Designing a nanobody against a Streptomyces carrier domain

The target is a carrier domain-containing protein from Streptomyces, possibly a single domain of it: MNSRDDITAVVHDTLNEILKDAEFDPVSFTGAERITDIGFTSLLLARLIIQLEAALGADPFEERYVVSDIRTVDELIDAYRQTLQASAVG

The starting binder is a nanobody, numbered sequentially like the target: QVQLVESGGGLVQAGGSLRLSCAVSGRTSSIFAVGWFRQAPGKEREFVATILWSFGGTLYADSVKGRFTISRDTAKNMVFLQMNSLKIEDTALYYCAVITPDDIIKLRREEYYDYWGQGTQVTVSS

Co-folded model of the target and the binder:
Amino acid sequence: MNSRDDITAVVHDTLNEILKDAEFDPVSFTGAERITDIGFTSLLLARLIIQLEAALGADPFEERYVVSDIRTVDELIDAYRQTLQASAVG
Amino acid sequence: QVQLVESGGGLVQAGGSLRLSCAVSGRTSSIFAVGWFRQAPGKEREFVATILWSFGGTLYADSVKGRFTISRDTAKNMVFLQMNSLKIEDTALYYCAVITPDDIIKLRREEYYDYWGQGTQVTVSS
């Protein structure tokens, strides 16, 4: 997991995997989309976070971030990116 | 408190087209999605299509996929259902309905929709 583009691809693919299970067509995300406007609340948000942790090997919501402060797709990507960068330095 | 008024129903020949409109008023800031449902005589009401209000993502019943298109105009608080290649089986009373903030997994199930219009009749003849 080396770049913001790699993290972006994982986040977009995970979102589209969950959307596909809900029978939506795949989406070309810009990053400005609000997670709640996509309908990722409660159970789906928890599923998204679990899948991203498995795919990326990081948990930004353990200490660094509060989930309610993350509003957009880009903010989610940046939370994982910064968490992975902090781990790599240490 | 959301109010919904459907319009655009009528009589059309099989293979023809109709465009339904749903005017949404009241507390529109609470809208998560606007959907269309239909009920044929003697049948249960069934899901047709829904659109996420802010996001614009769309979901269709398999029976209408490729023939119907849902769209919205958030500036005018309008939702539309363009119905093409109409079949006799599409004859029904068509309702629009609003669901307030929720997960996308609930969009096909009428019991989660909080506000409903009175319906507009679509009749497809041979």

All structures and binding outcomes described here are computed predictions, not measurements.

1. The first candidate makes the replacement L107I in the binder's CDR3 loop, where Leu107 rests against the target's Phe24. What happens when leucine gives way to its isomer? Prediction: the modelled interface deteriorates sharply, and the nanobody can no longer be placed on the target with confidence. Isoleucine branches closer to the backbone, which may disturb the shape of the loop. The starting design remains the best so far.

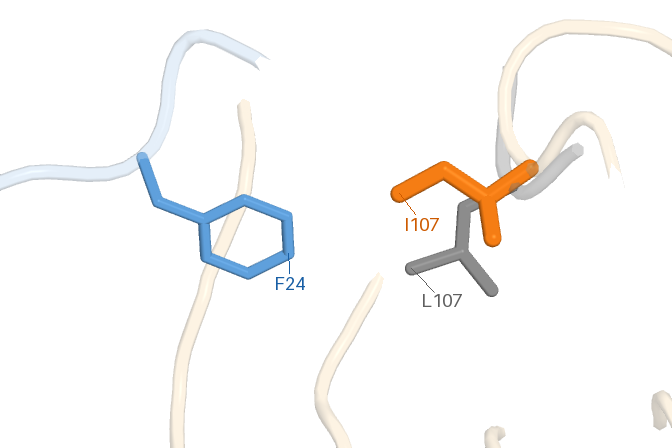
L107I overlaid on the earlier design's pose near the target's Phe24, with the old side chain gray, the new one orange and target residues blue. Throughout, dashed lines are the polar contacts of just the one model drawn; the discussion ignores those that don't recur across predictions.

2. The binder's Ile104, also in CDR3, packs against the target's Ala22, Phe24, Gly39 and Leu44, and its backbone forms a hydrogen bond with that of Gly39. How does I104T fare? Prediction: the effect is strongly negative, with no reliable bound arrangement. Threonine is shorter and carries a hydroxyl group, probably a poor match for such nonpolar surroundings. Ile104 stays.

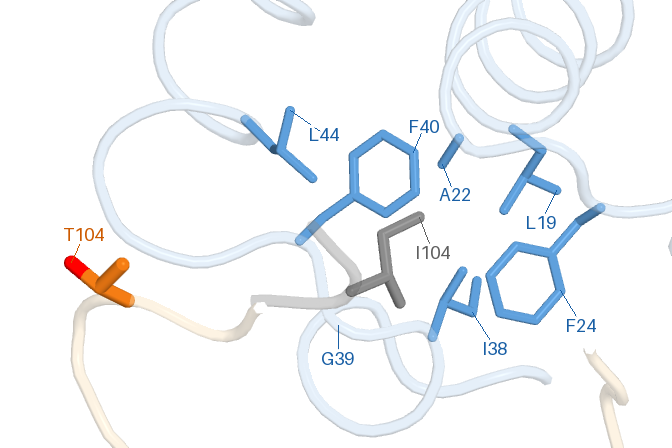
I104T superimposed on the earlier pose, among target residues including Ala22, Phe24, Gly39 and Leu44.

3. I104G removes the side chain from that same patch, leaving the backbone atoms that bond to the target's Gly39. What does this do to the complex? Prediction: the replacement is highly deleterious, and the binder's position becomes uncertain. Glycine likely leaves the patch uncovered while making the loop more flexible, so it is discarded.

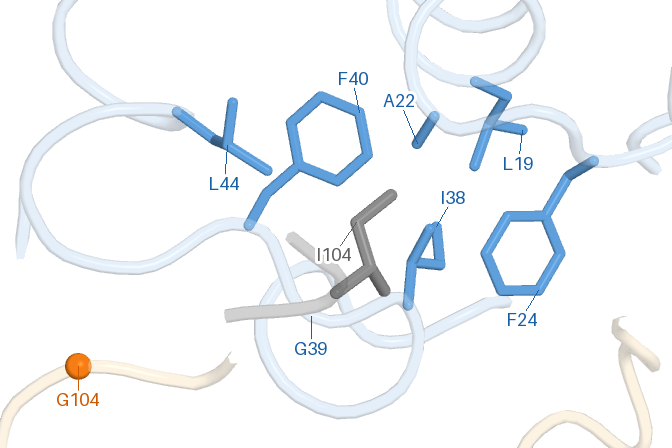
I104G placed on the earlier pose, with the target's Ala22, Phe24, Gly39 and Leu44 nearby.

4. In the binder's CDR1, Phe32 lies against the target's Gly39. What follows from F32V, which trades the ring for a small branched group? Prediction: modelled binding is much weaker, and no dependable complex emerges. A glycine leaves the target's backbone exposed for a flat ring to cover, and valine may be too short to do so. Phe32 is retained.

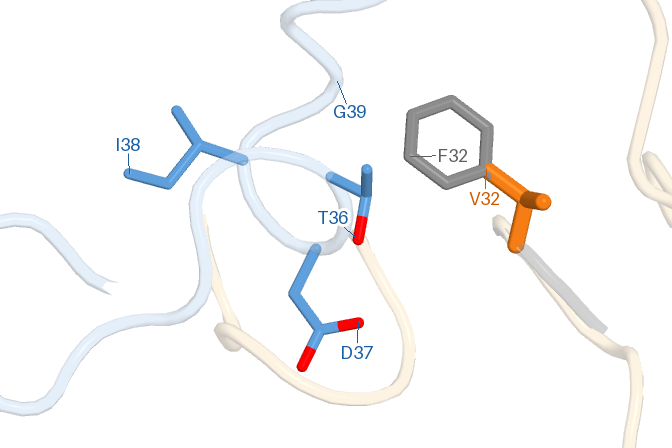
F32V overlaid on the earlier pose beside the target's Asp37, Ile38 and Gly39.

5. The binder's Asp103, in CDR3, packs against the target's Thr41 and forms hydrogen bonds with both its side chain and its backbone. D103N keeps the size and removes the charge. How does the interface respond? Prediction: it deteriorates severely, leaving the docking uncertain. Asparagine has a hydrogen bond donor in place of one accepting oxygen, which may suit the region around Thr41 less well. The aspartate stays.

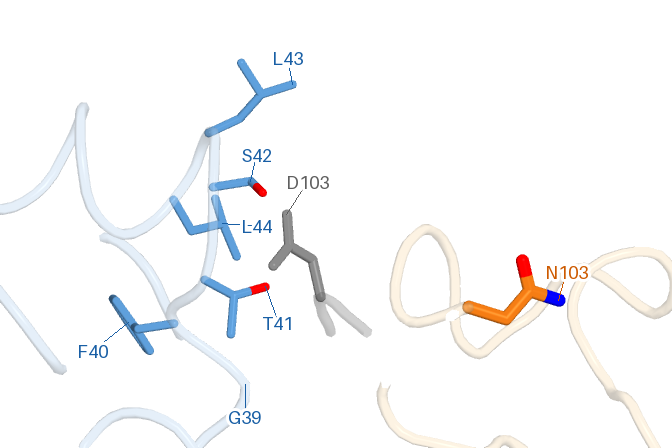
D103N set on the earlier pose, next to the target's stretch from Gly39 to Leu44, including Thr41.

6. The neighboring binder residue, Asp102, only grazes the target's Gly39 and Thr41. What comes of making it nonpolar with D102I? Prediction: the effect is strongly negative, and the binder finds no convincing placement. Such faint contacts do not explain the result, though the aspartate may help shape CDR3 or keep this part of it facing water. The replacement is dropped.

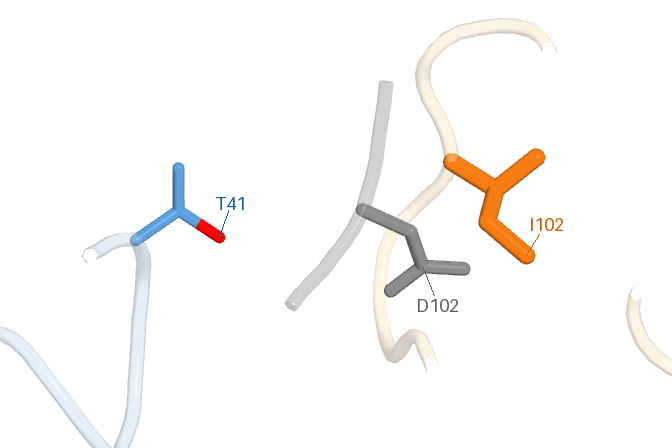
D102I superimposed on the earlier pose near the target's Thr41.

7. I104V shortens the binder's Ile104 by one carbon while keeping it branched and nonpolar. What is the effect at its patch of target residues, Ala22, Phe24, Gly39 and Leu44? Prediction: it is highly deleterious, again without a trustworthy bound structure. This version of the binder seems to have little margin for lost packing here. The starting design is still the best so far.

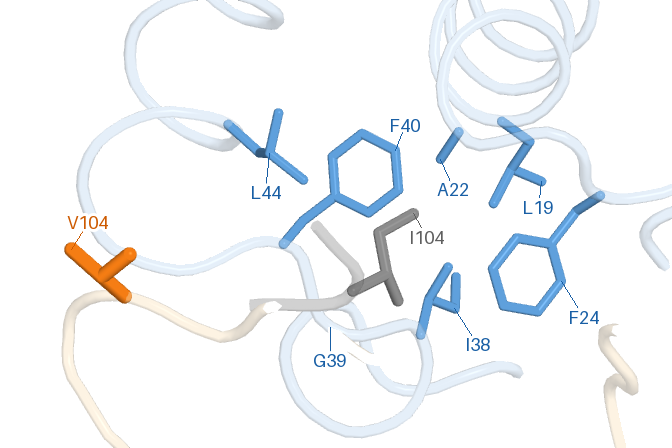
I104V laid over the earlier pose, facing the target's Ala22, Phe24, Gly39 and Leu44.

8. In CDR2, the binder's Phe55 contacts the target's Val27 and Ile38. How does the smaller side chain of F55I compare? Prediction: the modelled interface improves. Ile55 keeps the contact with Ile38 and meets Glu33 instead of Val27. Elsewhere, the binder's Thr58 gains backbone and side-chain hydrogen bonds with the target's Asp25, and the binder's Ile104 reaches the target's Phe40. A more compact residue plausibly lets CDR2 settle closer. This candidate becomes the best design so far.

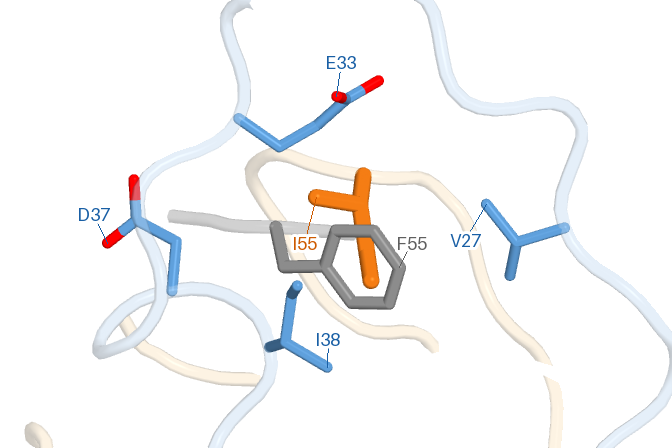
F55I with the target's Val27, Glu33, Asp37 and Ile38.

9. The binder's Ile99, near the base of CDR3, has no lasting contact with the target. What does adding I99S do? Prediction: modelled binding is much stronger, although Ser99 makes no steady contact either. The binder's Ile55 now also touches the target's Asp37, and the binder's Asp62 no longer sits near the like-charged target Glu23. Meanwhile, the binder's Asp103 loses a hydrogen bond to Thr41, and its Leu107 leaves Phe24. The benefit is presumably indirect, perhaps through how CDR3 folds. I99S joins F55I in the best design so far.

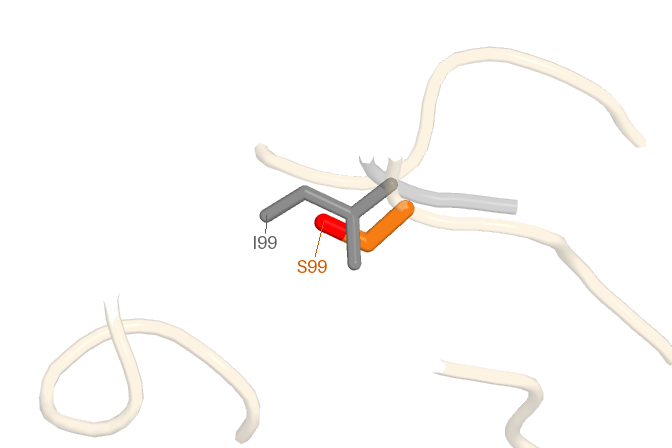
I99S, with no target residue near enough to be drawn.

10. Pro101, further along the binder's CDR3, also lacks a steady contact with the target. What happens when P101G exchanges the most constrained residue for the most flexible? Prediction: the replacement is beneficial. Gly101 forms no lasting contact, and the binder's Phe32 loses one with the target's Ile38, so contacts do not account for the gain. Extra backbone freedom may help the loop adopt its bound shape. The best design so far now carries F55I, I99S and P101G.

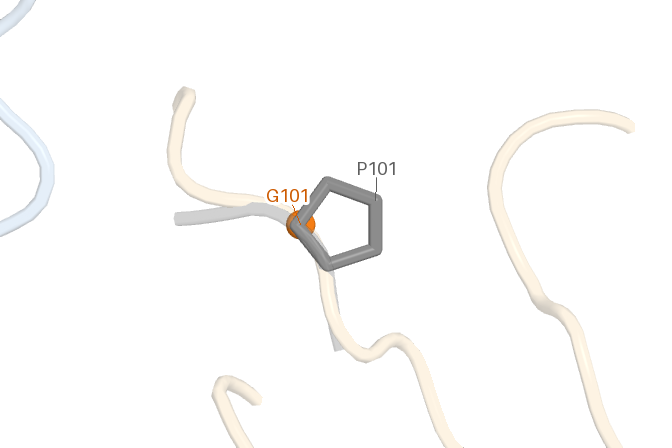
P101G, shown without target residues because none lies close enough.

11. In this updated design, the binder's Ile104 touches the target's Ala22, Phe24, Gly39, Phe40 and Leu44. How does I104V behave when tried here? Prediction: it is neutral. Val104 gives up Ala22 and Leu44 but keeps Phe24, Gly39 and Phe40, along with the backbone hydrogen bond to Gly39. The same replacement was very damaging in candidate 7, which suggests that the changes adopted since then make the interface more forgiving. With no gain, Ile104 stays.

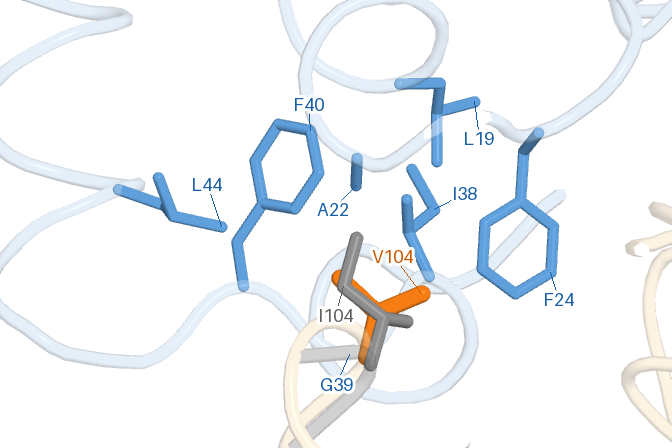
I104V among target residues including Ala22, Phe24, Gly39, Phe40 and Leu44.

12. The binder's Asp103 now simply packs against the target's Thr41. What is the result of deleting its side chain with D103G? Prediction: the modelled interface deteriorates. Gly103 only brushes the target's Gly39 and Thr41. Since asparagine also fared poorly in the starting design, aspartate probably offers more than bulk, perhaps a charge or polar geometry that steadies this part of the interface. It is kept.

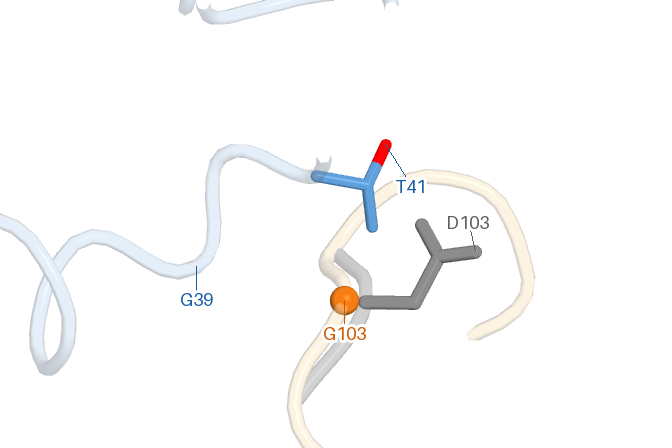
D103G beside the target's Gly39 and Thr41.

13. In CDR2, the binder's Leu52 leans on the target's Phe24. Where does L52G leave the design? Prediction: modelled binding is far weaker. Gly52 has no steady contact with the target. The binder's Leu107 regains Phe24, but its Ser54 loses a hydrogen bond to the target's Asp37, and its Ile104 loses the target's Ala22. A gap beside the aromatic ring likely unsettles both loops, and Leu52 is retained.

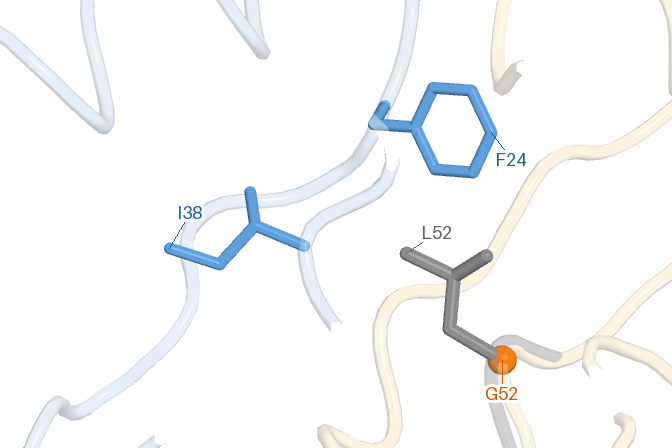
L52G with the target's Phe24 and Ile38.

14. The binder's Ile55 sits against the target's Glu33, Asp37 and Ile38. How does restoring the original ring with I55F work out alongside the CDR3 changes? Prediction: the effect is negative, even though Phe55 keeps those partners and adds the target's Leu19, Val27 and Phe29. The binder's Ser54 loses its hydrogen bond to Asp37, its Ile104 loses Ala22, and its Asp62 approaches the target's Glu23 again. The ring seems to gain its own contacts at the expense of the surrounding fit. Ile55 stays.

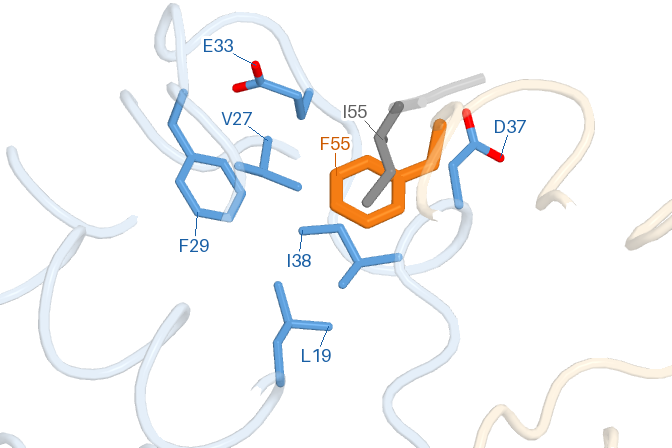
I55F surrounded by the target's Leu19, Val27, Phe29, Glu33, Asp37 and Ile38.

15. Thr58, in the binder's CDR2, forms a backbone-to-backbone hydrogen bond and a side-chain one with the target's Asp25. What does another small polar residue, T58N, do here? Prediction: the modelled interface is essentially as good as before. Asn58 keeps only the backbone bond, while the binder's Asp62 nears the target's Glu23 and its Ile104 leaves the target's Ala22. The side-chain bond therefore appears dispensable, and neither shift seems decisive alone. The best design so far keeps Thr58.

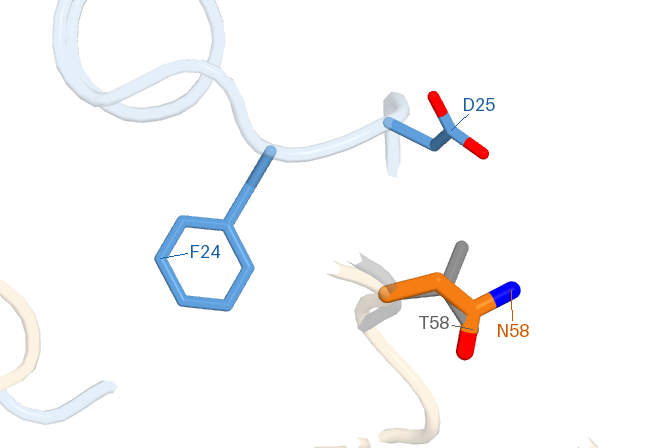
T58N next to the target's Phe24 and Asp25.

16. L52M gives the binder a longer, unbranched side chain where Leu52 meets the target's Phe24. How does this candidate compare? Prediction: the replacement is neutral. Met52 holds on to Phe24 and extends to the target's Ile38, and the binder's Leu107 touches Phe24 again. Together with the glycine result, this suggests that the position needs nonpolar bulk but allows some variety in shape. Leu52 remains.

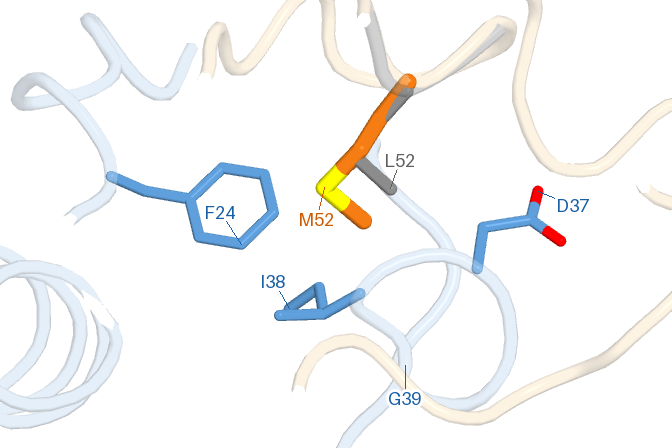
L52M with the target's Phe24, Asp37, Ile38 and Gly39.

17. I55H puts a polar ring where the binder's Ile55 contacts the target's Glu33, Asp37 and Ile38. What does histidine do among these neighbors? Prediction: it is strongly deleterious. His55 keeps Glu33 and Ile38 but loses Asp37, and gains no salt bridge. The binder's Asp62 nears the target's Glu23, its Leu107 touches Phe24, and its Ile104 loses Ala22. Like phenylalanine, histidine may have an awkward shape for this spot, and its polarity may add a penalty against Ile38. Isoleucine is kept.

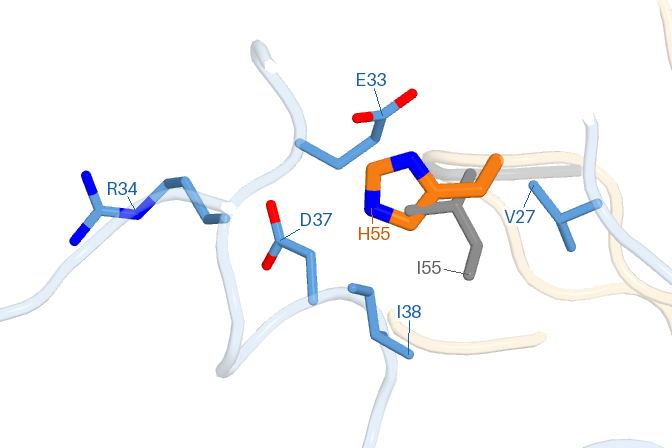
I55H among the target's Val27, Glu33, Arg34, Asp37 and Ile38.

18. The binder's Ile105, in CDR3, packs against the target's Leu44. What is the effect of enlarging it with I105F? Prediction: modelled binding is weaker. Phe105 keeps Leu44 and also reaches the target's Asp21 and Ala22. The binder's Ile104 gains the target's Leu19 but loses Leu44, and its Leu107 touches the target's Phe24. The ring probably nudges Ile104 out of a better position, so the replacement is not adopted.

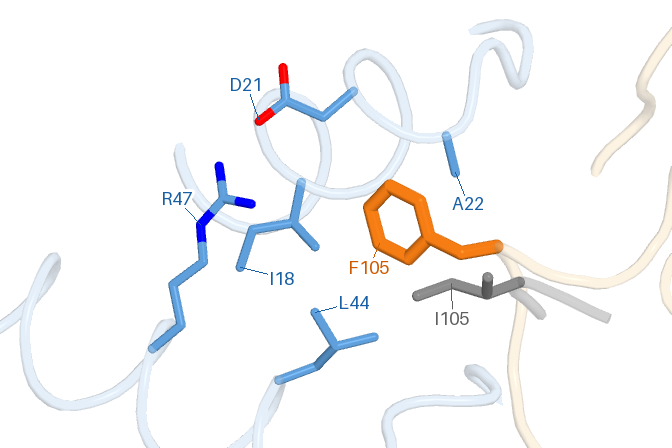
I105F near the target's Ile18, Asp21, Ala22, Leu44 and Arg47.

The best design overall is candidate 10, which combines F55I, I99S and P101G. It has a confidently modelled interface and is predicted to bind much more strongly than the starting design.

Its sequence is: QVQLVESGGGLVQAGGSLRLSCAVSGRTSSIFAVGWFRQAPGKEREFVATILWSIGGTLYADSVKGRFTISRDTAKNMVFLQMNSLKIEDTALYYCAVSTGDDIIKLRREEYYDYWGQGTQVTVSS

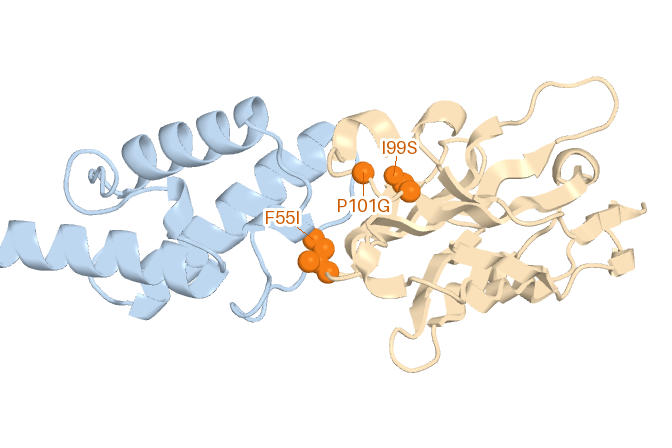
The whole final complex, with the target pale blue, the binder pale orange and the side chains that differ from the start as orange spheres.

For this target, the predictions favor nonpolar side chains over the patch around its Phe24, Gly39 and Leu44. Binder position 104 is central and suits isoleucine, with a backbone hydrogen bond to Gly39; valine is tolerated only in the improved design. Position 52 takes leucine or methionine against Phe24, position 105 prefers isoleucine against Leu44, and position 32 prefers phenylalanine over Gly39. Position 55 does best with a compact isoleucine beside the target's Ile38.

Around that patch, the predictions favor the binder's Asp103 against the target's Thr41, and accept threonine or asparagine at position 58, whose backbone bonds to the target's Asp25. The binder's Ser54 bonds to the target's Asp37, its Leu59 packs against Glu23 and Phe24, and its Arg108 forms a salt bridge with Glu23, though none of these was varied. Away from the target, serine at 99 and glycine at 101 are favored, probably for their effect on the shape of CDR3.

The predictions argue against rings at binder positions 55 and 105, even when they touch more of the target, and against glycine at 52, 103 or 104. F32V, D102I, D103N, I104T and L107I are also disfavored, but these were tried only in the starting design, and I104V shows how much an outcome can depend on the rest of the binder.